A phenylalanine on a helix of the target sat where two loops of the starting nanobody met, in a hydrophobic surface that ran from the helices across to an exposed strand. The target was a type II toxin-antitoxin system toxin of the RelE/ParE family.

Target sequence: MAKITIKPQALSQFDEIVKSVIEFTGFETSGIRLQSDIFDKIEQIAFMPLSGRAREDGTRETFVRRYRIVYDYDRQADEVIILAIIHSSRLYPRL

Starting nanobody (VHH): QVQLQESGGGLVQAGGSLRLSCAASGNTSRILIMGWYRQAPGKEREFVAGISGRILFYADSVKGRFTISRDNAKNTVYLQMNSLKPEDTAVYYCAALDRIIFEWYWGQGTQVTVSS

Predicted structure:
């Protein structure tokens, strides 16, 4: 399986998303389930780095629930680099 | 519930290396992400590196120079800091994210000073 690195922007996005879901639903269990789903998807990417849809800019994307995970795969290093975790309706690289 | 104890800070010349350690105790099964933030004088605290299972987190400014690792038997994470620059001077805080309440626990901090 590939090594996984998550960029600080993606970590910040993950943090905001999970906090937002907890606040909206009022339940910590909603946050636990979401973080589990996102991390499980990231592990799936590490297992099959080329499984995500190739984007025109050379990055890849896949989805978990309503969220898009944008990543790059460095074949030389066998490393997945998570670039963004954003709501699926948002454009990347809208930074 | 979770206590974090940092060690390994100090004074080092630019280009040198330093290794930070952070031991976690208490209910460590709650920890989703464990790692490091830093705060330089006059700046806000910023993320440096973290680890969650096989998943590694690095700030762009340290990737390739810093390496985070974990010793699961000791519930300890390490930050190996190579090719240190004066800009790396900061108080380094061990941090752990609680997976249940989704809040960060913080250590006391350890000073790292890189002289030119």
């Amino acid at each position: 399986m590939a090594k996984i690195t998550i960029k600080p922007q993606a970590l910040s996005q993950f943090d905001e998303i999970v906090k937002s879901v907890i606040e909206f639903t009022g339940f910590e269990t909603s946050g636990i389930r979401l973080q589990s789903d996102i991390f499980d998807k990231i592990e799936q990417i590490a297992f099959m780095p080329l499984s995500g849809r190739a984007r025109e800019d050379g990055t890849r994307e896949t989805f978990v629930r309503r969220y898009r995970i944008v990543y790059d795969y460095d074949r030389q290093a066998d490393e997945v680099i998570i670039l963004a975790i954003i709501h699926s309706s948002r454009l990347y690289p809208r930074l | 519930q979770v206590q974090l104890q940092e060690s390994g800070g100090g004074l080092v010349q630019a280009g040198g290396s330093l290794r930070l350690s952070c031991a976690a105790s208490g209910n460590t099964s709650r920890i989703l992400i464990m790692g490091w933030y830093r705060q330089a004088p006059g700046k806000e605290r910023e993320f440096v590196a973290g680890i969650s299972g096989r998943i590694l987190f690095y700030a762009d400014s340290v990737k390739g120079r810093f390496t985070i690792s974990r010793d699961n038997a000791k519930n300890t994470v390490y930050l190996q800091m190579n090719s240190l620059k004066p800009e790396d001077t900061a108080v380094y805080y061990c941090a752990a994210l609680d997976r249940i309440i989704f809040e960060w626990y913080w250590g006391q901090g350890t000073q790292v000073t890189v002289s030119s």

Every structure and binding outcome here came from prediction, and none was measured. Residues were numbered sequentially along each chain, not by an antibody scheme.

That phenylalanine was target Phe39, contacted by binder Leu32 of CDR1 and Ile55 of CDR2. CDR2 also ran alongside the target strand carrying Ile4 and Ile6, while CDR3 lay against the helices. From the binder's framework, Phe47 rested on target Pro8 and Leu11, and Asp60 and Lys63 formed salt bridges with target Lys7 and Glu79, respectively. Each mutant was made from and compared with the current lead, initially this starting design.

## Mutant 1: Leu56Ile/Ile101Val

Leu56Ile/Ile101Val, in CDR2 and CDR3, was expected to reduce affinity greatly. Binder Leu56 had made backbone hydrogen bonds with target Ile4 and Ile6, as neighboring strands do in a sheet, whereas binder Ile101 had only grazed target Glu28. The mutant could not be placed reliably on the target. Moving a side-chain branch closer to the backbone may have disturbed the strand pairing, but this pair could not show which change was responsible.

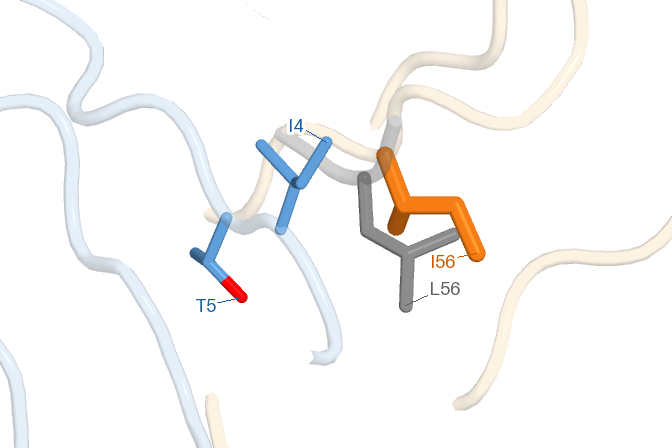
Leu56Ile near target Ile4 and Thr5, with the old side chain in gray, the new one in orange and target residues in blue. Here and below, any dashes link polar atoms that lie close in one sampled model; the description keeps to bonds found in a majority of the models.

## Mutant 2: Ser52Ala/Ile101Phe

For Ser52Ala/Ile101Phe, the prediction was a large reduction in affinity. Binder Ser52 in CDR2 had made only glancing contact with target Phe39, as had Ile101 with target Glu28. One change removed a hydroxyl and the other added an aromatic ring. No dependable complex emerged, and such light original contacts did not explain the loss.

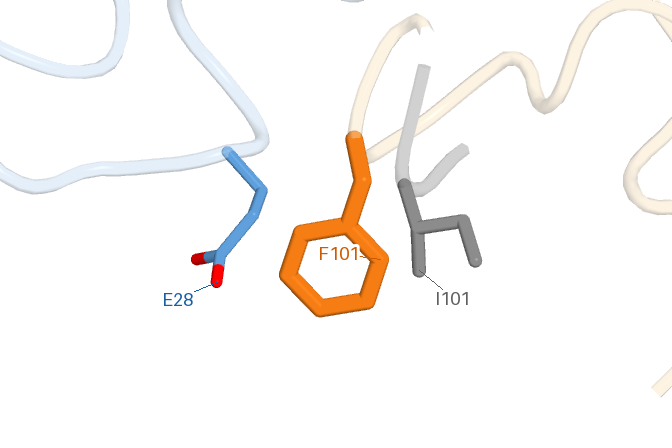
Ile101Phe beside target Glu28.

## Mutant 3: Arg54His

Arg54His, in CDR2, was predicted to reduce affinity sharply. The arginine had lain against target Met1 and formed a salt bridge with target Glu43. Histidine is shorter and mostly uncharged at neutral pH, so it probably could not preserve that pairing, although the mutant's position was too uncertain to check.

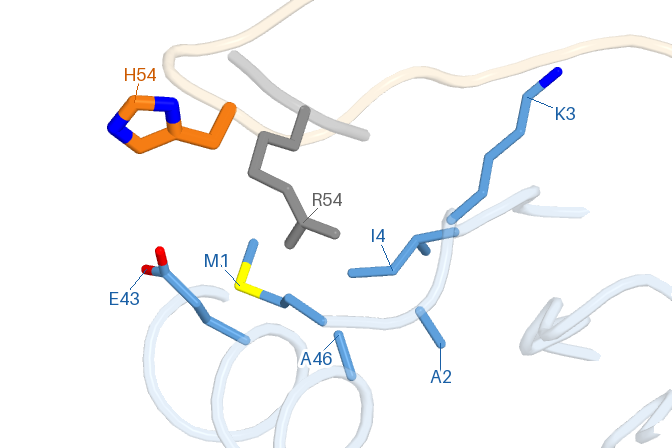
Arg54His with target Met1, Ala2, Glu43 and their neighbors.

## Mutant 4: Ser52Arg

With Ser52Arg, expected affinity fell steeply. A small binder residue at the edge of target Phe39 became long and positively charged, and no convincing binding arrangement was found. Arginine may have lacked room there, or may have been forced to bury its charge beside a hydrophobic surface.

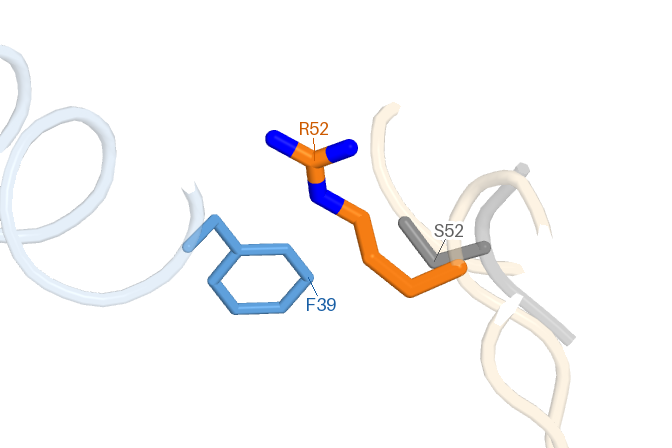
Ser52Arg near target Phe39, with the mutant superimposed on the earlier design's pose.

## Mutant 5: Phe102Ser

The CDR3 change Phe102Ser was expected to reduce affinity by a wide margin. The binder's ring had nestled among target Phe14, Asp15, Val18, Lys19, Ile22 and Gln35. Serine offers little nonpolar surface and would presumably have left this broad helical patch uncovered. The model no longer settled on a trustworthy complex.

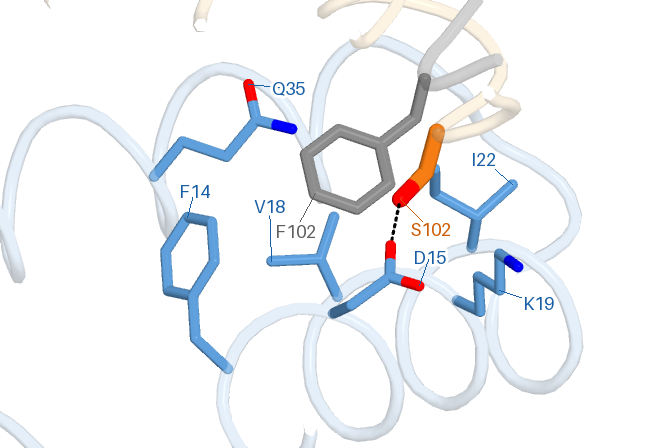
Phe102Ser among target Phe14, Asp15, Val18, Lys19, Ile22 and Gln35.

## Mutant 6: Arg54Lys

Arg54Lys brought a large reduction in predicted affinity. Lysine kept the positive charge that had paired with target Glu43, yet the mutant had no reliable placement. Together with the histidine result, this suggested that charge alone was insufficient. Arginine's longer reach and flat guanidinium group may have been needed to engage target Glu43 while lying against Met1.

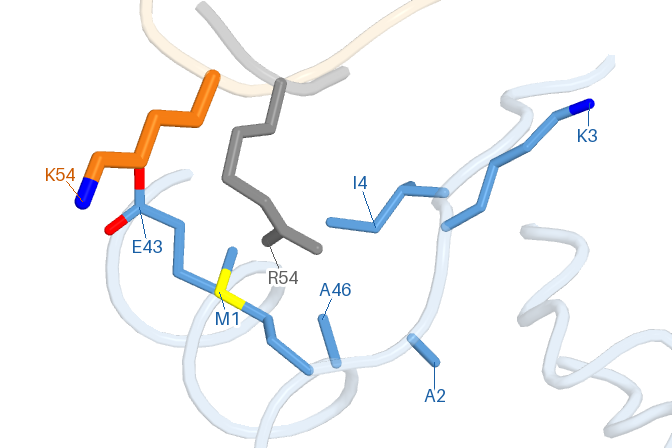
Arg54Lys with target Met1 through Ile4, Glu43 and Ala46.

## Mutant 7: Ser52Gly

Ser52Gly was expected to reduce affinity severely. It removed the side chain that had brushed target Phe39 and left the binding geometry unresolved. Both enlarging and deleting this side chain had now fared badly, which its faint contact did not explain. Serine may have helped hold CDR2 in shape. The starting design remained the current lead.

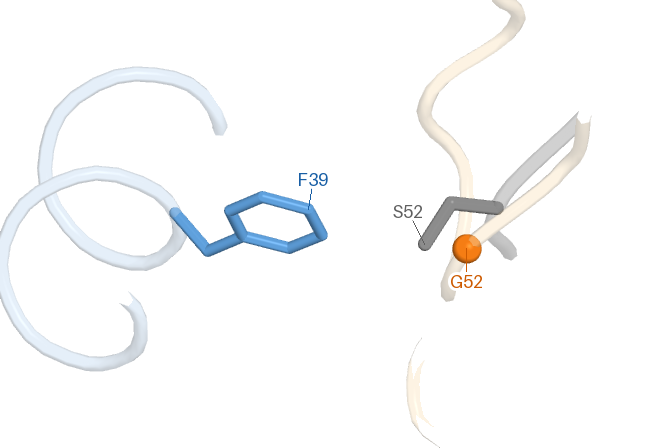
Ser52Gly next to target Phe39.

## Mutant 8: Phe102Trp

Phe102Trp was expected to enhance affinity. Tryptophan kept the ring's contacts with target Phe14, Asp15, Val18, Lys19, Ile22 and Gln35, and added hydrogen bonding to both the backbone and side chain of Asp15. Elsewhere, the backbone of binder Arg99 lost its hydrogen bond to target Gln35.

An indole combines a broad aromatic face with an NH donor, which phenylalanine lacks. That combination plausibly suited a largely nonpolar patch with an acidic residue on its rim. This mutant became the current lead.

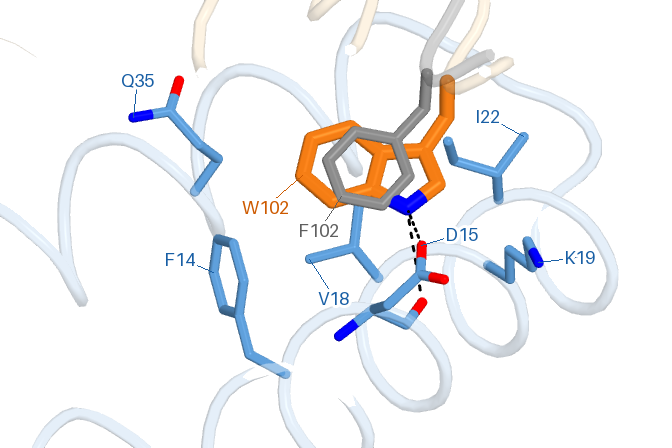
Phe102Trp against target Phe14, Asp15, Val18, Lys19, Ile22 and Gln35.

## Mutant 9: Ile55Val

Ile55Val, in CDR2, greatly reduced predicted affinity. In the current lead, binder Ile55 touched target Ile4, Ile6, Phe39 and Ile42, a hydrophobic pocket between strand and helix. Valine, one carbon smaller, no longer reached Ile42. Binder Arg54 also lost a hydrogen bond to the backbone of target Ala2, while binder Arg99 regained its bond to target Gln35. The likely cost was an underfilled pocket and a less well seated loop.

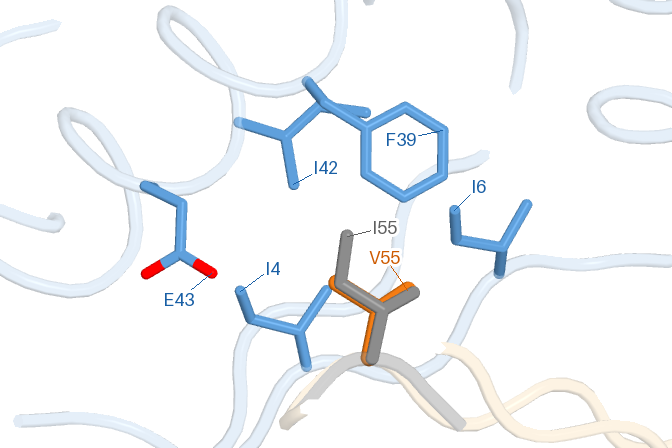
Ile55Val amid target Ile4, Ile6, Phe39, Ile42 and Glu43.

## Mutant 10: Leu56Ile

Leu56Ile, this time alone, was expected to reduce affinity. The binder's backbone stayed hydrogen-bonded to target Ile6 but let go of Ile4, and the bond from binder Arg54 to target Ala2 disappeared. Side-chain shape thus seemed to matter even where the contacts were made by backbone. Because the current lead now carried Trp102, the milder loss did not establish how much Ile101Val had cost the first mutant.

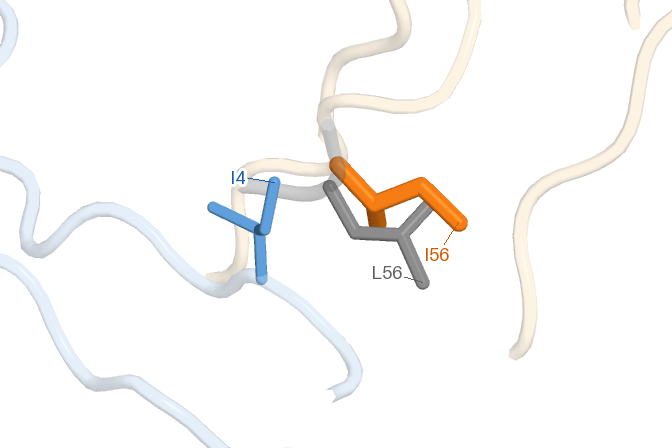
Leu56Ile alongside target Ile4.

## Mutant 11: Ile33Thr

For Ile33Thr, in CDR1, a major reduction in affinity was predicted. Binder Ile33 had been only just in reach of target Leu11, and the threonine mutant gave no credible complex to inspect. The contacts left the size of this effect unexplained. A smaller, more polar side chain may have disrupted the nanobody's own packing beneath its loops.

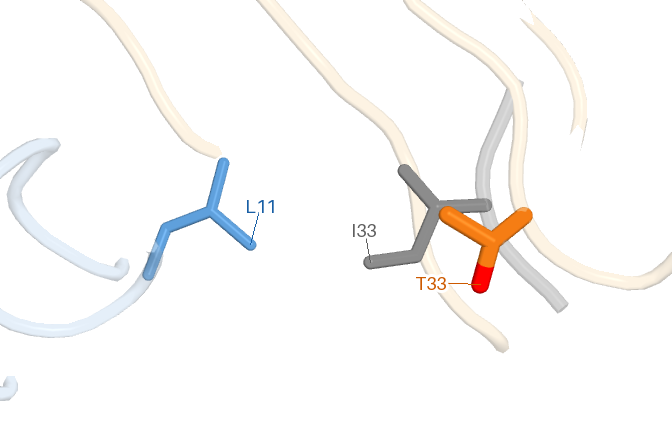
Ile33Thr near target Leu11, with the mutant overlaid on the earlier design's pose.

## Mutant 12: Leu56Asp/Trp102Arg

Leu56Asp/Trp102Arg was expected to reduce affinity drastically. Binder Leu56 had paired with the target strand, and Trp102 had covered the helical patch while bonding to target Asp15. With both replaced by charged residues, the nanobody's placement became uncertain. Aspartate is a poor strand former, and arginine cannot reproduce an indole's hydrophobic face, so either change or both could have done the damage.

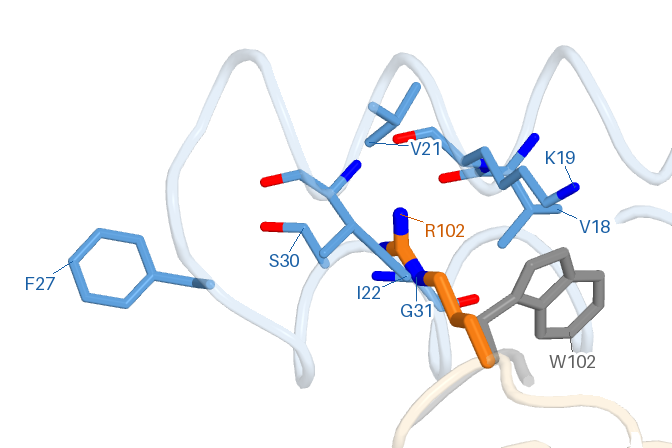
Trp102Arg laid onto the earlier design's pose, near target residues including Val18, Lys19, Ile22 and Phe27.

## Mutant 13: Ile101His/Trp104Asn

The CDR3 pair Ile101His/Trp104Asn strongly reduced expected affinity. In the current lead, binder Ile101 rested against target Glu28, and binder Trp104 lightly touched target Asp15. The new contacts could not be read with confidence. Exchanging hydrophobic residues for polar ones on either side of Trp102 may have unsettled the loop, but their effects were not separable.

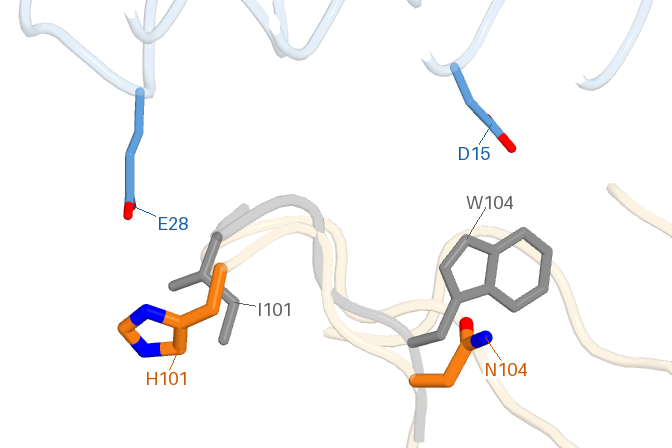
Ile101His/Trp104Asn with target Asp15 and Glu28.

## Mutant 14: Ile55Phe/Leu97Lys

Ile55Phe/Leu97Lys was predicted to enhance affinity. Binder Phe55 retained the contacts with target Ile4, Ile6, Phe39 and Ile42 and extended to Glu43. In CDR3, Leu97 had made no consistent contact with the target, whereas Lys97 formed a salt bridge with target Asp15.

Fuller occupation of the pocket would agree with the loss seen for valine, and a positive charge was a natural partner for aspartate. Neither change was tested alone, so the credit belonged to the pair. Both joined Trp102 in the current lead.

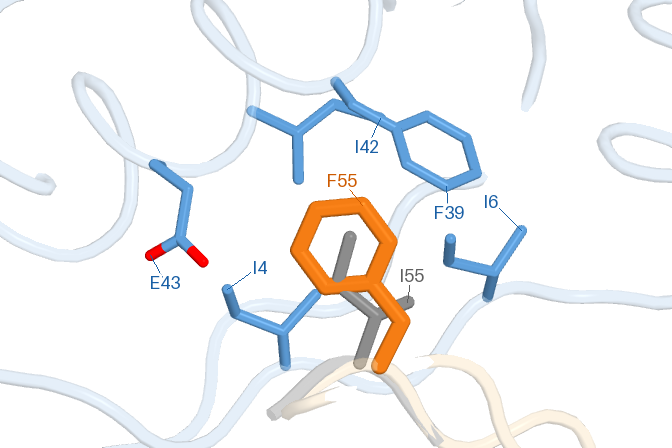
Ile55Phe surrounded by target Ile4, Ile6, Phe39, Ile42 and Glu43.

## Mutant 15: Tyr58Met

With Tyr58Met, in CDR2, enhanced affinity was expected. The tyrosine had only skimmed target Thr5, Ile6 and Pro8. With methionine there, the binder's backbone formed a hydrogen bond with that of target Ile6, extending the strand pairing. Binder Ile100 also gained contact with target Glu28. A slimmer, more flexible side chain may have let the strands draw together. Met58 was carried forward into the current lead.

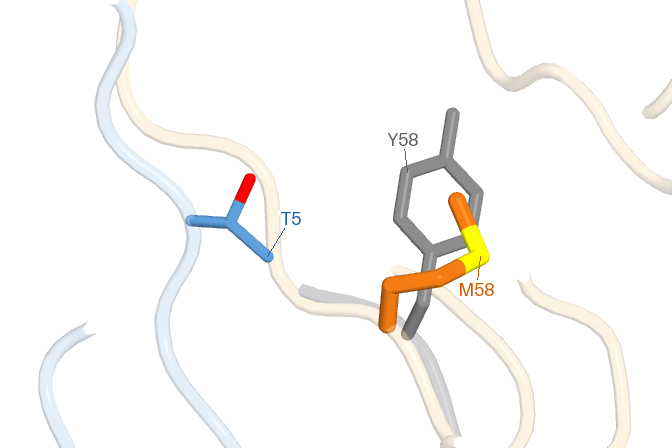
Tyr58Met beside target Thr5.

## Mutant 16: Lys97Arg

Lys97Arg was expected to reduce affinity. Arginine preserved the salt bridge with target Asp15, but binder Trp104 lost the hydrogen bond it made to that same residue in the current lead. Binder positions 97, 102 and 104 all converged on this aspartate, so the bulkier guanidinium may have crowded a neighbor out. Lysine was retained.

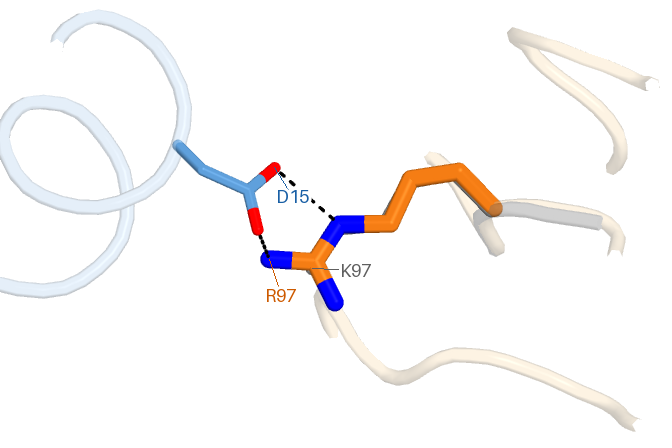
Lys97Arg facing target Asp15.

## Mutant 17: Phe57Leu

The CDR2 change Phe57Leu reduced predicted affinity. Leucine touched target Ile6 and Leu11, as phenylalanine had, while binder Ile100 lost its contact with target Glu28. The unchanged local partners offered no clear explanation, though the aromatic ring may have covered them more fully. Phenylalanine stayed.

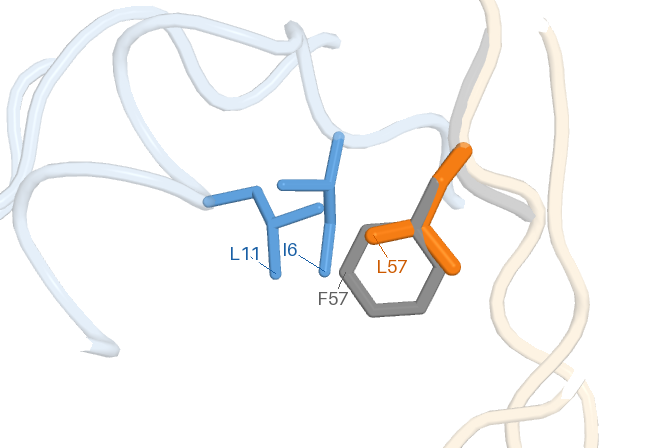
Phe57Leu against target Ile6 and Leu11.

## The final design and the target's preferences

The best design overall carried Ile55Phe/Tyr58Met/Leu97Lys/Phe102Trp. Its interface was modelled with confidence, and its changes together were expected to enhance affinity greatly over the start.

Final nanobody: QVQLQESGGGLVQAGGSLRLSCAASGNTSRILIMGWYRQAPGKEREFVAGISGRFLFMADSVKGRFTISRDNAKNTVYLQMNSLKPEDTAVYYCAAKDRIIWEWYWGQGTQVTVSS

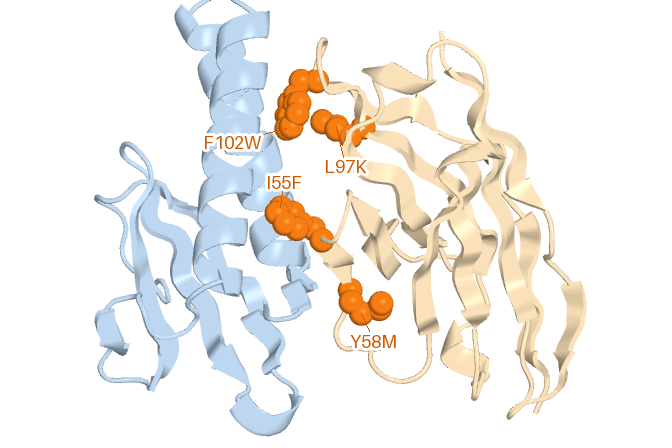
The whole final complex, with the target in pale blue, the binder in pale orange and side chains that differ from the start as orange spheres.

Along the target's Ile4 to Ile6 strand, the predictions favored backbone pairing through binder Leu56 and Met58. Beside these, they favored large hydrophobic side chains: Phe57 over target Ile6 and Leu11, and a residue at 55 big enough to reach target Ile42 in the Phe39 pocket. Arginine was preferred at binder position 54, opposite target Glu43.

On the helical patch, they favored a large aromatic at binder position 102, with tryptophan the best tried, and a cluster of partners for target Asp15 comprising Lys97, Trp102 and Trp104. Binder Leu32, Phe47 and Ile100 supplied further packing, and Asp60 and Lys63 supplied salt bridges, although none of these was varied.

The predictions argued against shrinking binder residues 55, 57 or 102, branching next to the backbone at 56, and treating Ser52 or Ile33 as free to change because their contacts were light. They also argued against treating lysine and arginine as interchangeable: at both 54 and 97, the swap preserved the charge but was expected to reduce affinity.